The target was Prefoldin subunit 5 from Triparma.

Target sequence: MGDMDLGTLSLEQLSQFKQQEENKLQTITSNYQQLKSAQARFISSRDTLSSYNPNFEGSSIMVPLTQSLYVPGLARDVKQVTVELGTGFYATKTVPEAVKFLQRKIDLVGKNADGLLQVVSMTRKNIEAIMMTMQGKMDEIREKRGAMMGSAN

Starting minibinder sequence: SFAKFLRLLLKAIIAIGSSPDKASREKELKVAQDAFERVIFSESAEDAVEALEKLLEKTKNEKAKKYLNEAIEIYRKS

Co-folded model of the target and the binder:
């Protein structure tokens, strides 16, 4: 958008571009919220696991650690946890393995969320530029109509 | 890689979400958001690639197809 000359576009074309950028902004915002929500879930799970006491071995424990993280019915093996990987998929890991896995996910979604903030900023600037160009064209039309009416000689 | 893979998927989703055709956009975004969630929570590259392949089959957006194919090729390594 920065390289495009908006002044060469008609009002109808500008309106179409504005709508496309607004749709893009809505989509980007939704994806950003999903990334941050997933990141918050991964952080919560990692912090819970980091505080987990491995001395529960041999104890009867069923602990829902977070929304995504359960200790399997473990009187038998408190050293492993089940990590929800997504809809319908689970993996069993040792606590250190789960912490590393969650940290990789935290970094992954964080990096992509940061990248989306740049896209949000650019998209908003594009919308503002389109709106300013449209306003200028509308003002030009109004001035021409006013000049035509005023020049009844 | 998983960061680059997810970035390309996001570019594909953005392309779909920018579409002027409301019916196509809304239908394809539902499939795209499911793929997005699967990639976020996937442990293996094969599961992530499978999610993108399903989206590739469902989208008519040519920009999105380009990004999806690029992402799949990164993991296939020819």
């Amino acid at each position: 958008m920065g390289d495009m000359d908006l002044g060469t576009l008609s009002l109808e074309q500008l309106s179409q571009f504005k709508q496309q950028e607004e749709n893009k902004l809505q989509t980007i915002t939704s994806n950003y919220q999903q990334l941050k929500s997933a990141q918050a879930r991964f952080i919560s799970s990692r912090d819970t696991l980091s505080s987990y006491n491995p001395n529960f071995e041999g104890s009867s424990i069923m602990v829902p650690l977070t929304q995504s993280l359960y200790v399997p019915g473990l009187a038998r093996d408190v050293k492993q946890v089940t990590v929800e990987l997504g809809t319908g998929f689970y993996a069993t890991k040792t606590v250190p393995e789960a912490v590393k896995f969650l940290q990789r996910k935290i970094d992954l979604v964080g990096k992509n969320a940061d990248g989306l903030l740049q896209v949000v900023s650019m998209t908003r600037k594009n919308i503002e530029a389109i709106m300013m160009t449209m306003q200028g064209k509308m003002d030009e039309i109004r001035e021409k109509r006013g000049a035509m009416m005023g020049s009844a000689n | 890689s998983f960061a680059k893979f997810l970035r390309l998927l996001l570019k594909a989703i953005i392309a779909i979400g920018s579409s002027p055709d409301k019916a196509s956009r809304e239908k394809e975004l539902k499939v795209a958001q499911d793929a997005f969630e699967r990639v976020i929570f996937s442990e293996s590259a094969e599961d992530a690639v499978e999610a993108l392949e399903k989206l590739l089959e469902k989208t008519k957006n040519e920009k999105a197809k380009k990004y999806l194919n690029e992402a799949i090729e990164i993991y296939r390594k020819s």

All structures and effects on binding described here were predicted computationally, and none was measured.

The first trial introduced Pro20Ala and Leu29Ser into the binder. Loop residue Pro20 had grazed target Gln20, and Leu29, in helix 2, target Thr27. Predicted binding was weaker than for the starting design. Ala20 kept its marginal contact while Ser29 made no steady one, changes that explained little.

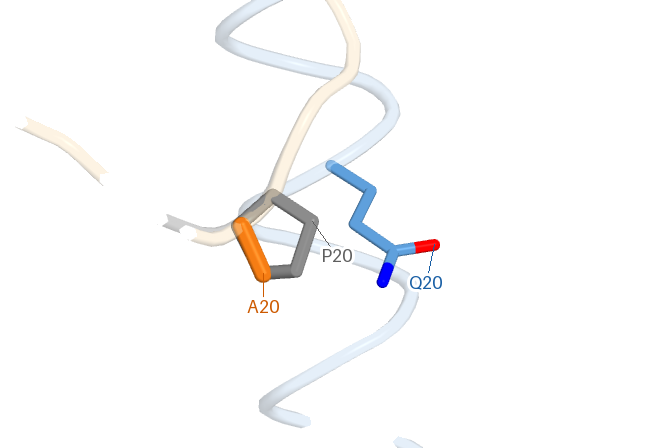
Pro20Ala beside target Gln20, with the old side chain gray, the new one orange and the target blue. These views use one predicted model apiece and draw its polar contacts as dashes; the text counts only contacts that most of the models share.

Glu37Thr and Ile40Glu altered helix 2, where Glu37 brushed target Thr87 and Ile40 rested against target Leu35 and Phe42, its backbone hydrogen-bonded to Lys105. Predicted affinity decreased sharply, and the binder could not be placed reliably. A carboxylate in that hydrophobic patch was a plausible cause.

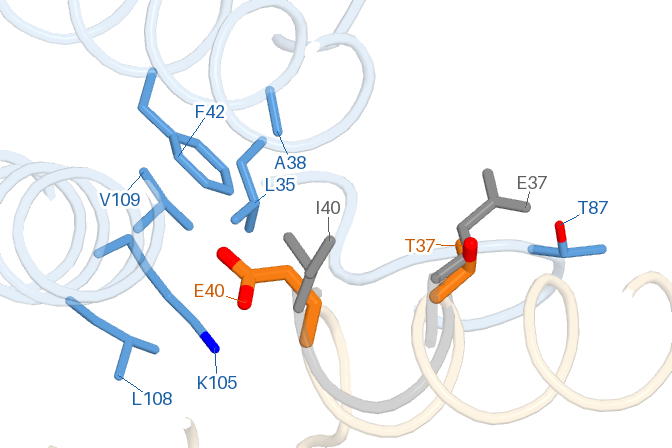
Ile40Glu and Glu37Thr overlaid on the earlier pose, near target Leu35, Phe42 and Thr87.

Helix 1 next received Ala3Val, Leu10Ala and Ile14Leu. On the target, Ala3 had skimmed Leu108 and Asn112, Leu10 had contacted Asn31, Asn112 and Leu116, and Ile14 had met Lys24 and Ile28. The variant was far inferior by the score. Its placement was uncertain, but truncating Leu10 may have removed important packing.

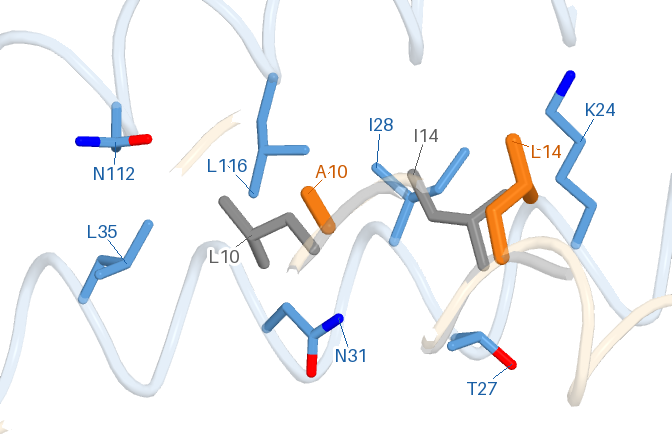
Ile14Leu and Leu10Ala overlaid on the earlier pose, near target Ile28, Asn31 and Leu116.

Ala3Tyr and Ile40Phe put aromatic rings at the positions facing target Leu108 and Phe42, respectively. Predicted binding was much weaker. No dependable complex emerged, possibly because one or both rings were too bulky to fit.

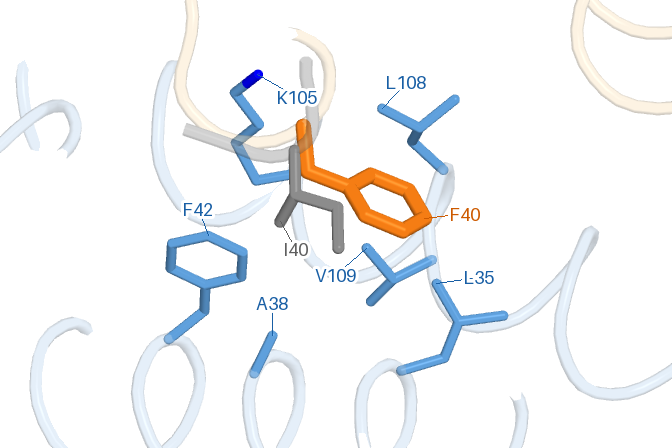
Ile40Phe overlaid on the earlier pose, near target Leu35 and Phe42.

Leu6Thr and Ile13Asp replaced helix 1 residues that lay against target Leu108 and Asn112 (Leu6) and lightly met Thr27 and Asn31 (Ile13). A large decrease in predicted affinity followed, leaving no clear binding mode. Lost leucine packing or the cost of burying a charge could have been responsible.

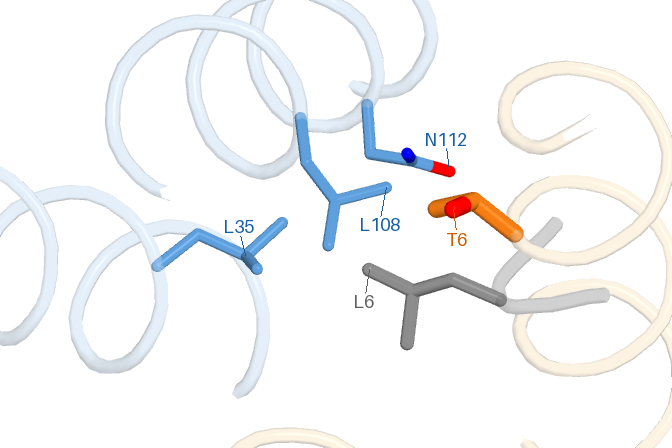
Leu6Thr overlaid on the earlier pose, near target Leu35, Leu108 and Asn112.

Ala3Asn and Ile13Ser changed residues in only glancing contact with the target, Ala3 at Leu108 and Asn112, and Ile13 at Thr27 and Asn31. This variant was superior by the score and replaced the starting design as the current lead. Asn3 leaned on target Leu108 and hydrogen-bonded to Asn112, while Ser13 bonded to target Asn31 in place of binder Gln33. Binder Leu6 and Leu10 also reached target Leu35, which binder Phe36 released. Pairing small, neutral polar groups with the target's amides probably helped, although neither mutation was tested alone.

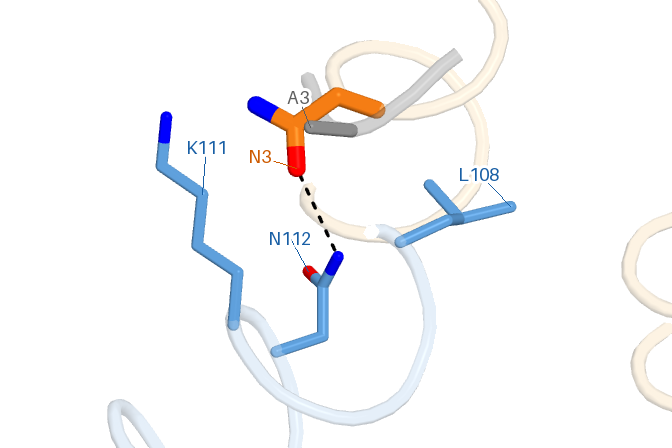
Ala3Asn with target Leu108, Lys111 and Asn112.

On that background, Asn3Glu and Leu6Phe replaced the hydrogen-bond partner of target Asn112 and the leucine among target Leu35, Leu108 and Asn112. Predicted affinity decreased. Glu3 formed a salt bridge with target Lys111, but both positions left Leu108, and the hydrogen bonds to target Asn112 and Asn31 disappeared. The new charge pair apparently could not offset these losses.

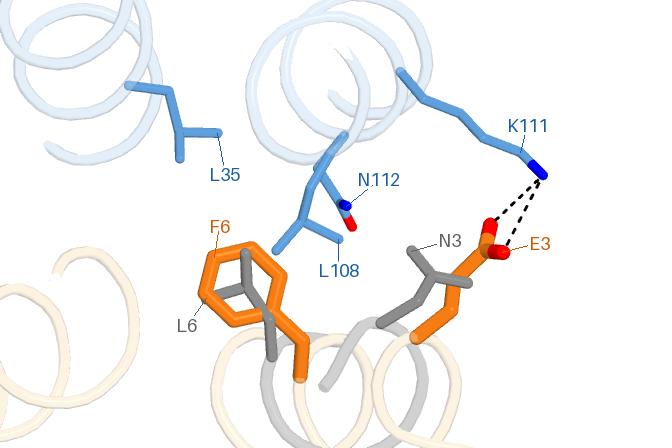
Leu6Phe and Asn3Glu with target Leu35, Leu108, Lys111 and Asn112.

Leu6Phe was then combined with Glu37Gln and Glu43Ile. Leu6 sat by target Leu108 and Glu37 was peripheral, whereas loop residue Glu43 contacted target Leu85 and Phe101 and formed a salt bridge with Lys93. Predicted binding was far weaker. Ile43 retained only Leu85, Phe6 again left Leu108, and binder Ser13 lost its hydrogen bond. Removing the salt bridge may have compounded a poor fit at position 6.

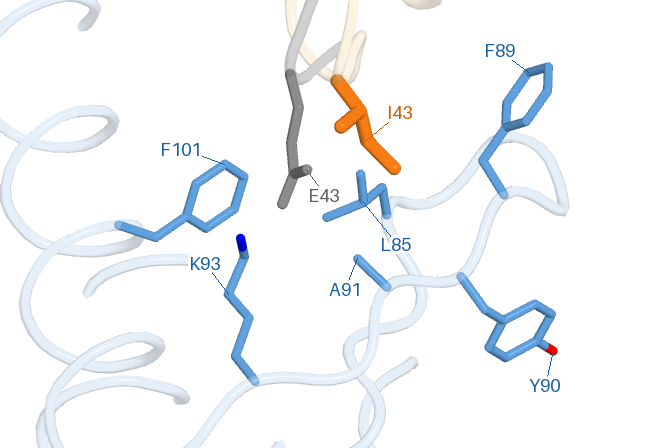
Glu43Ile with target Leu85, Lys93 and Phe101.

Ala23Lys, Gln33Asn and Phe36Leu all fell in helix 2. Ala23 had no persistent partner, Gln33 made a backbone hydrogen bond with target Gln34, and Phe36 covered target Asn31 and Gln34. Predicted affinity increased, and all three mutations entered the current lead. Lys23 stayed clear of the target, Asn33 kept the bond, Leu36 contacted only Gln34, and binder Ile40 left target Ala38. Smaller side chains may have eased the fit, but the contacts did not explain the gain.

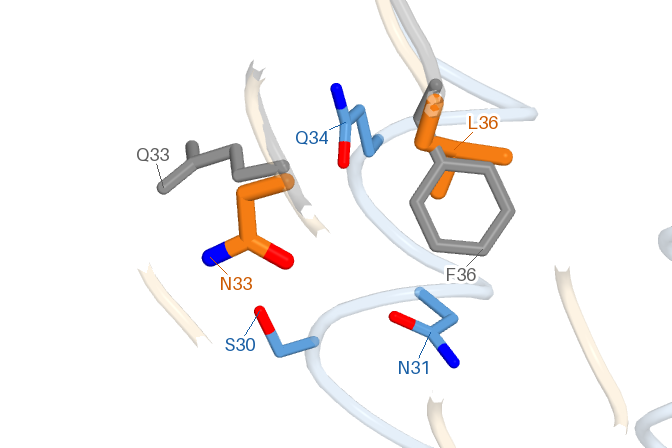
Phe36Leu and Gln33Asn with target Ser30, Asn31 and Gln34.

Ser42Ala changed a loop residue hydrogen-bonded to target Lys105, and Val49Ala a helix 3 residue outside the interface. Predicted binding was essentially unchanged, so neither was kept. Ala42 preserved the bond, as expected for an interaction made through the backbone.

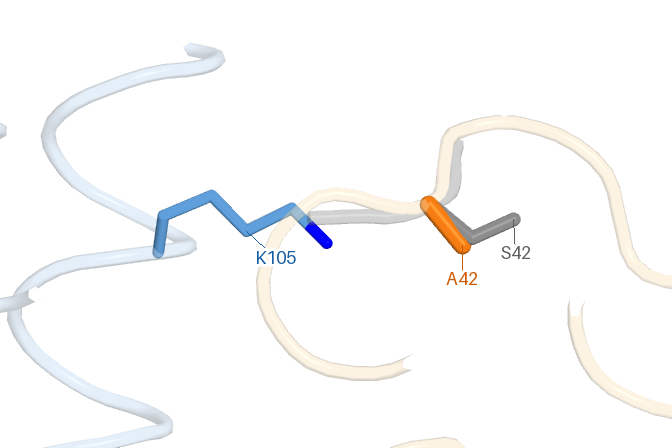
Ser42Ala with target Lys105.

The following trial comprised Phe2Met, Ser19Glu and Glu37Gln. Phe2 had rested on target Leu108, while Ser19 and Glu37 grazed target Asn23 and Gln34, respectively. The variant was comparable by the score, and the current lead stood. Met2 maintained the packing and Gln37 hydrogen-bonded to Gln34, perhaps gaining little over bonding to water.

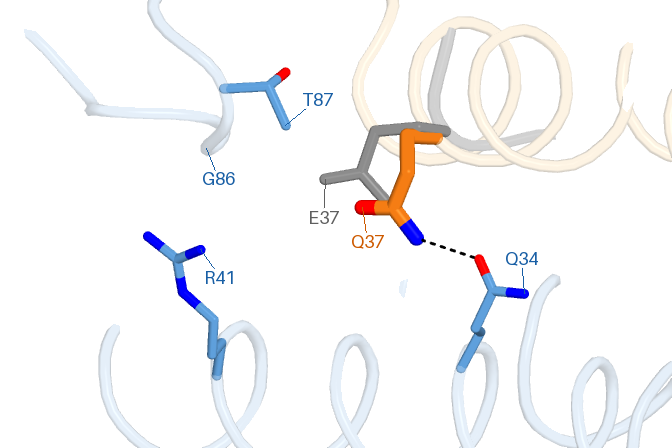
Glu37Gln with target Gln34 and Arg41.

Glu37Leu, Ile40Thr and Phe41Asp remodelled the end of helix 2. On the target, Glu37 had brushed Gln34, Ile40 had engaged Leu35, Phe42 and Val109, and Phe41 had covered Ala38, Arg41, Phe42 and Leu85. Predicted affinity hardly moved, and the mutations were dropped. Thr40 retained Val109 and the backbone bond to target Lys105, while Asp41 formed a salt bridge with Arg41. That pairing may have compensated for lost packing, with threonine preserving isoleucine's branched shape.

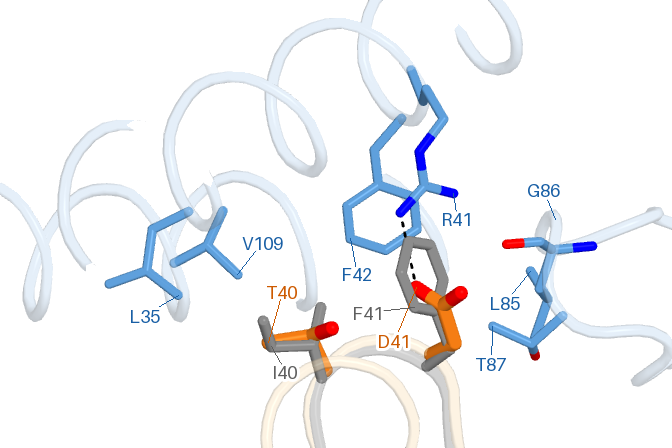
Phe41Asp and Ile40Thr with target Arg41, Phe42 and Val109.

Asn3Thr, Gly17Pro and Leu29Met affected the partner of target Asn112, a helix 1 glycine near target Asn23, Lys24 and Thr27, and a leucine also skimming Thr27. By the score, the result was markedly inferior. No reliable arrangement was found; proline, which lacks a backbone amide hydrogen, may have distorted the helix.

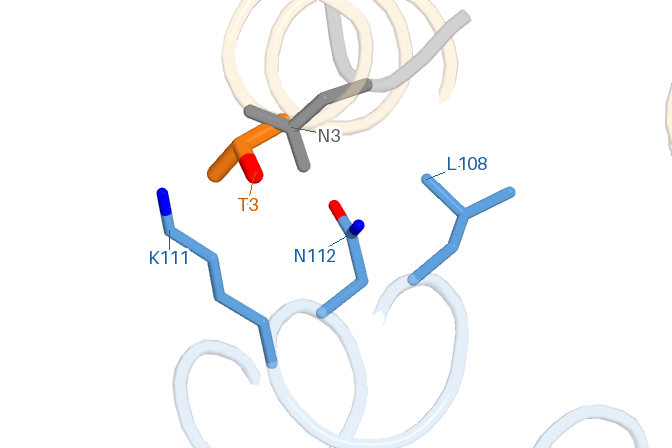
Asn3Thr overlaid on the earlier pose, near target Leu108 and Asn112.

Leu10Met was paired with Leu29Ser. Leu10 had sat among target Asn31, Leu35 and Asn112, with Leu29 just reaching target Thr27. Predicted binding was weaker. Met10 exchanged Asn31 for target Leu116, Ser29 had no steady partner, and binder Leu6 and Ile40 lost target Leu35 and Val109, respectively. Either altered packing or serine's low helix propensity might have accounted for this.

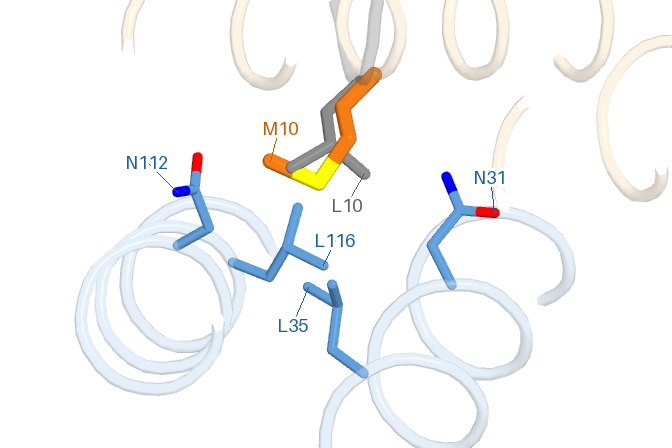
Leu10Met with target Asn31, Leu35, Asn112 and Leu116.

Asn3Ser, Ser18Ala and Phe41Ala shortened side chains facing, in turn, target Leu108 and Asn112, Gln20 and Lys24, and the patch around Phe42. Predicted affinity stayed level, leaving the current lead in place. Ser3 still hydrogen-bonded to Asn112, and Ala41 contacted target Leu85 and Gly86, suggesting that the ring was dispensable.

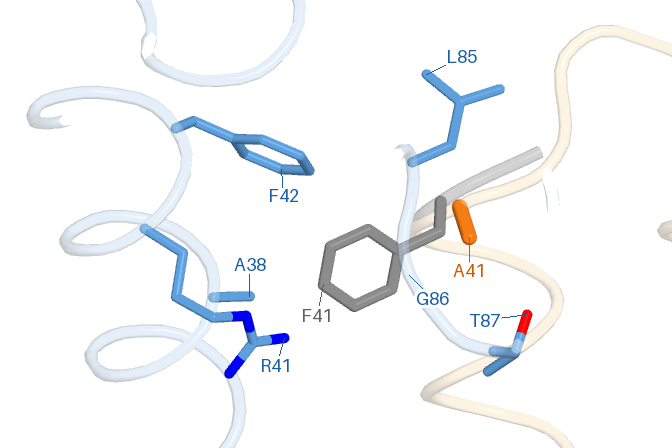
Phe41Ala with target Phe42, Leu85 and Gly86.

Phe2Trp and Leu6Ser changed residues resting on target Leu108, with Leu6 also meeting target Leu35 and Asn112. Predicted affinity decreased greatly. Both replacements made only faint contact, and binder Asn3 lost its bond to Asn112. Serine was probably too small and polar to fill the leucine's place.

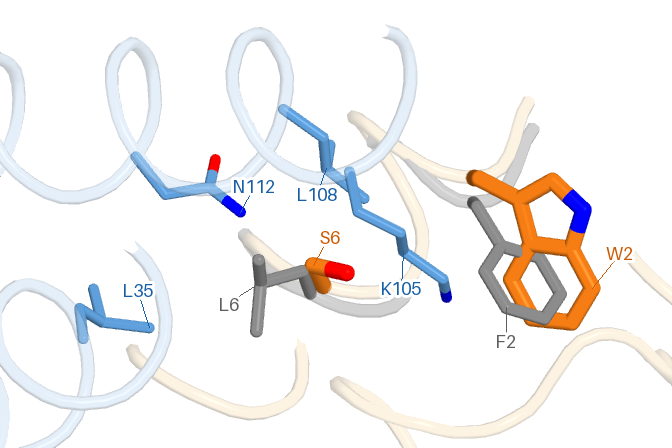
Leu6Ser and Phe2Trp with target Leu35, Leu108 and Asn112.

Gly17Trp, Arg25His and Ile40Tyr came together. Gly17 lay near target Asn23, which binder Arg25 contacted, and Ile40 occupied the target's Leu35, Phe42 and Val109 patch. The variant proved far inferior by the score and could not be positioned with confidence. Crowding by either large ring was plausible, in keeping with the Ile40Phe trial.

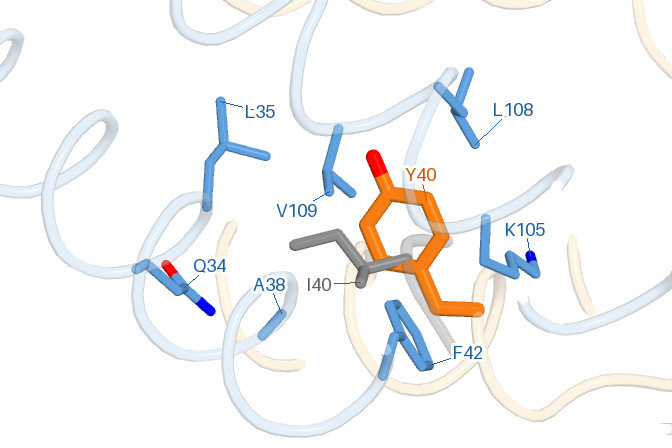
Ile40Tyr overlaid on the earlier pose, near target Leu35, Phe42 and Val109.

Phe2Met returned with Glu26Gln and Leu52Val; of the original residues, only Phe2 steadily touched the target, at Leu108. Predicted binding was similar, and nothing was adopted. Met2 held that contact, apparently an adequate hydrophobic substitute, while the others remained outside the interface.

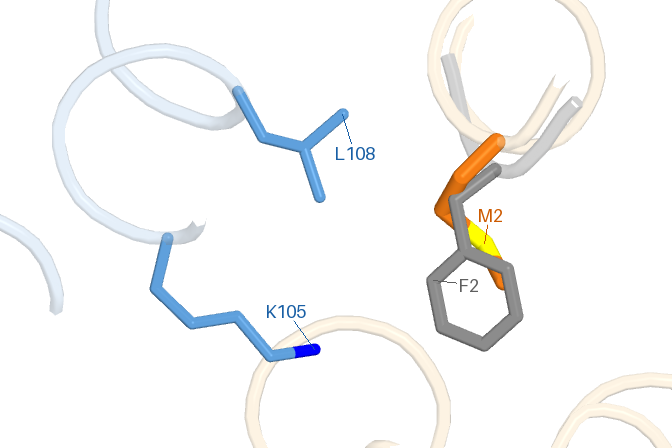
Phe2Met with target Lys105 and Leu108.

Phe2Met was also tried with Ser24Gln and Glu37Gln. Phe2 lay on target Leu108, Ser24 lacked a partner, and Glu37 grazed target Gln34. Predicted affinity showed no appreciable change, and the current lead was retained. Met2 kept its packing and Gln37 again hydrogen-bonded to Gln34, suggesting that this bond added little.

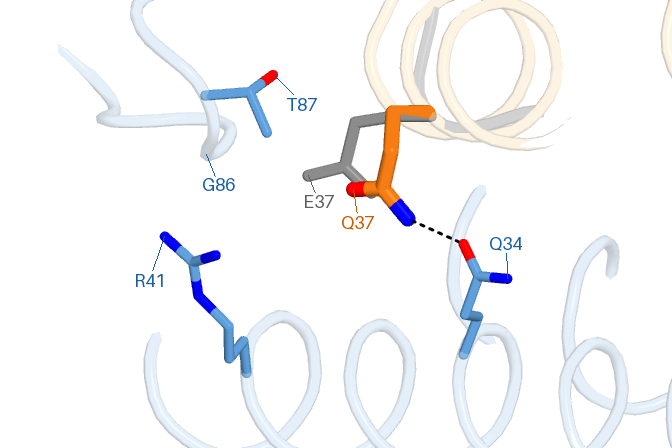
Glu37Gln with target Gln34, Arg41, Gly86 and Thr87.

The best design carried Ala3Asn, Ile13Ser, Ala23Lys, Gln33Asn and Phe36Leu. It was far superior to the starting design by the score, and its interface was predicted with confidence.

Final sequence: SFNKFLRLLLKASIAIGSSPDKKSREKELKVANDALERVIFSESAEDAVEALEKLLEKTKNEKAKKYLNEAIEIYRKS

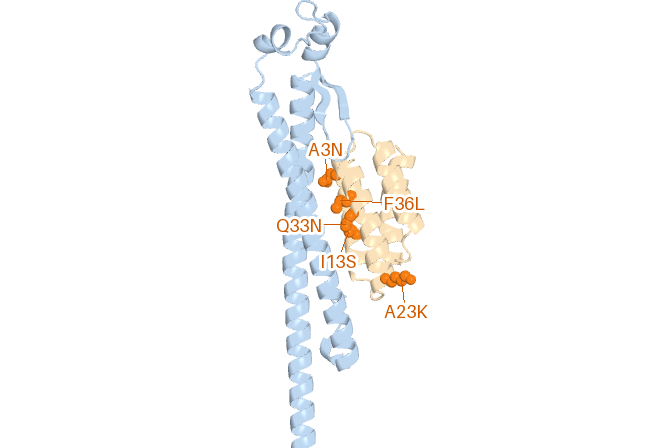
The final complex, with the target pale blue, the binder pale orange and the mutated side chains as orange spheres.

Because mutations always came in groups, preferences at single positions remained inferences. In binder helix 1, the predictions favored leucines at 6 and 10 around target Leu35, Leu108 and Asn112, and phenylalanine or methionine at 2. These were best accompanied by small, neutral hydrogen-bonding residues at 3 and 13, facing target Asn112 and Asn31. Further along the binder, they favored Asn33 and Leu36 (introduced with Lys23), a compact branched residue at 40, backbone bonds to target Lys105, and Glu43 paired with target Lys93. Position 41 tolerated alanine or aspartate despite the original ring's extensive contacts. The predictions disfavored variants that replaced Leu6, Leu10 or Leu29, put glutamate or an aromatic ring at 40, placed acidic residues at 3 or 13, or introduced proline or tryptophan at 17.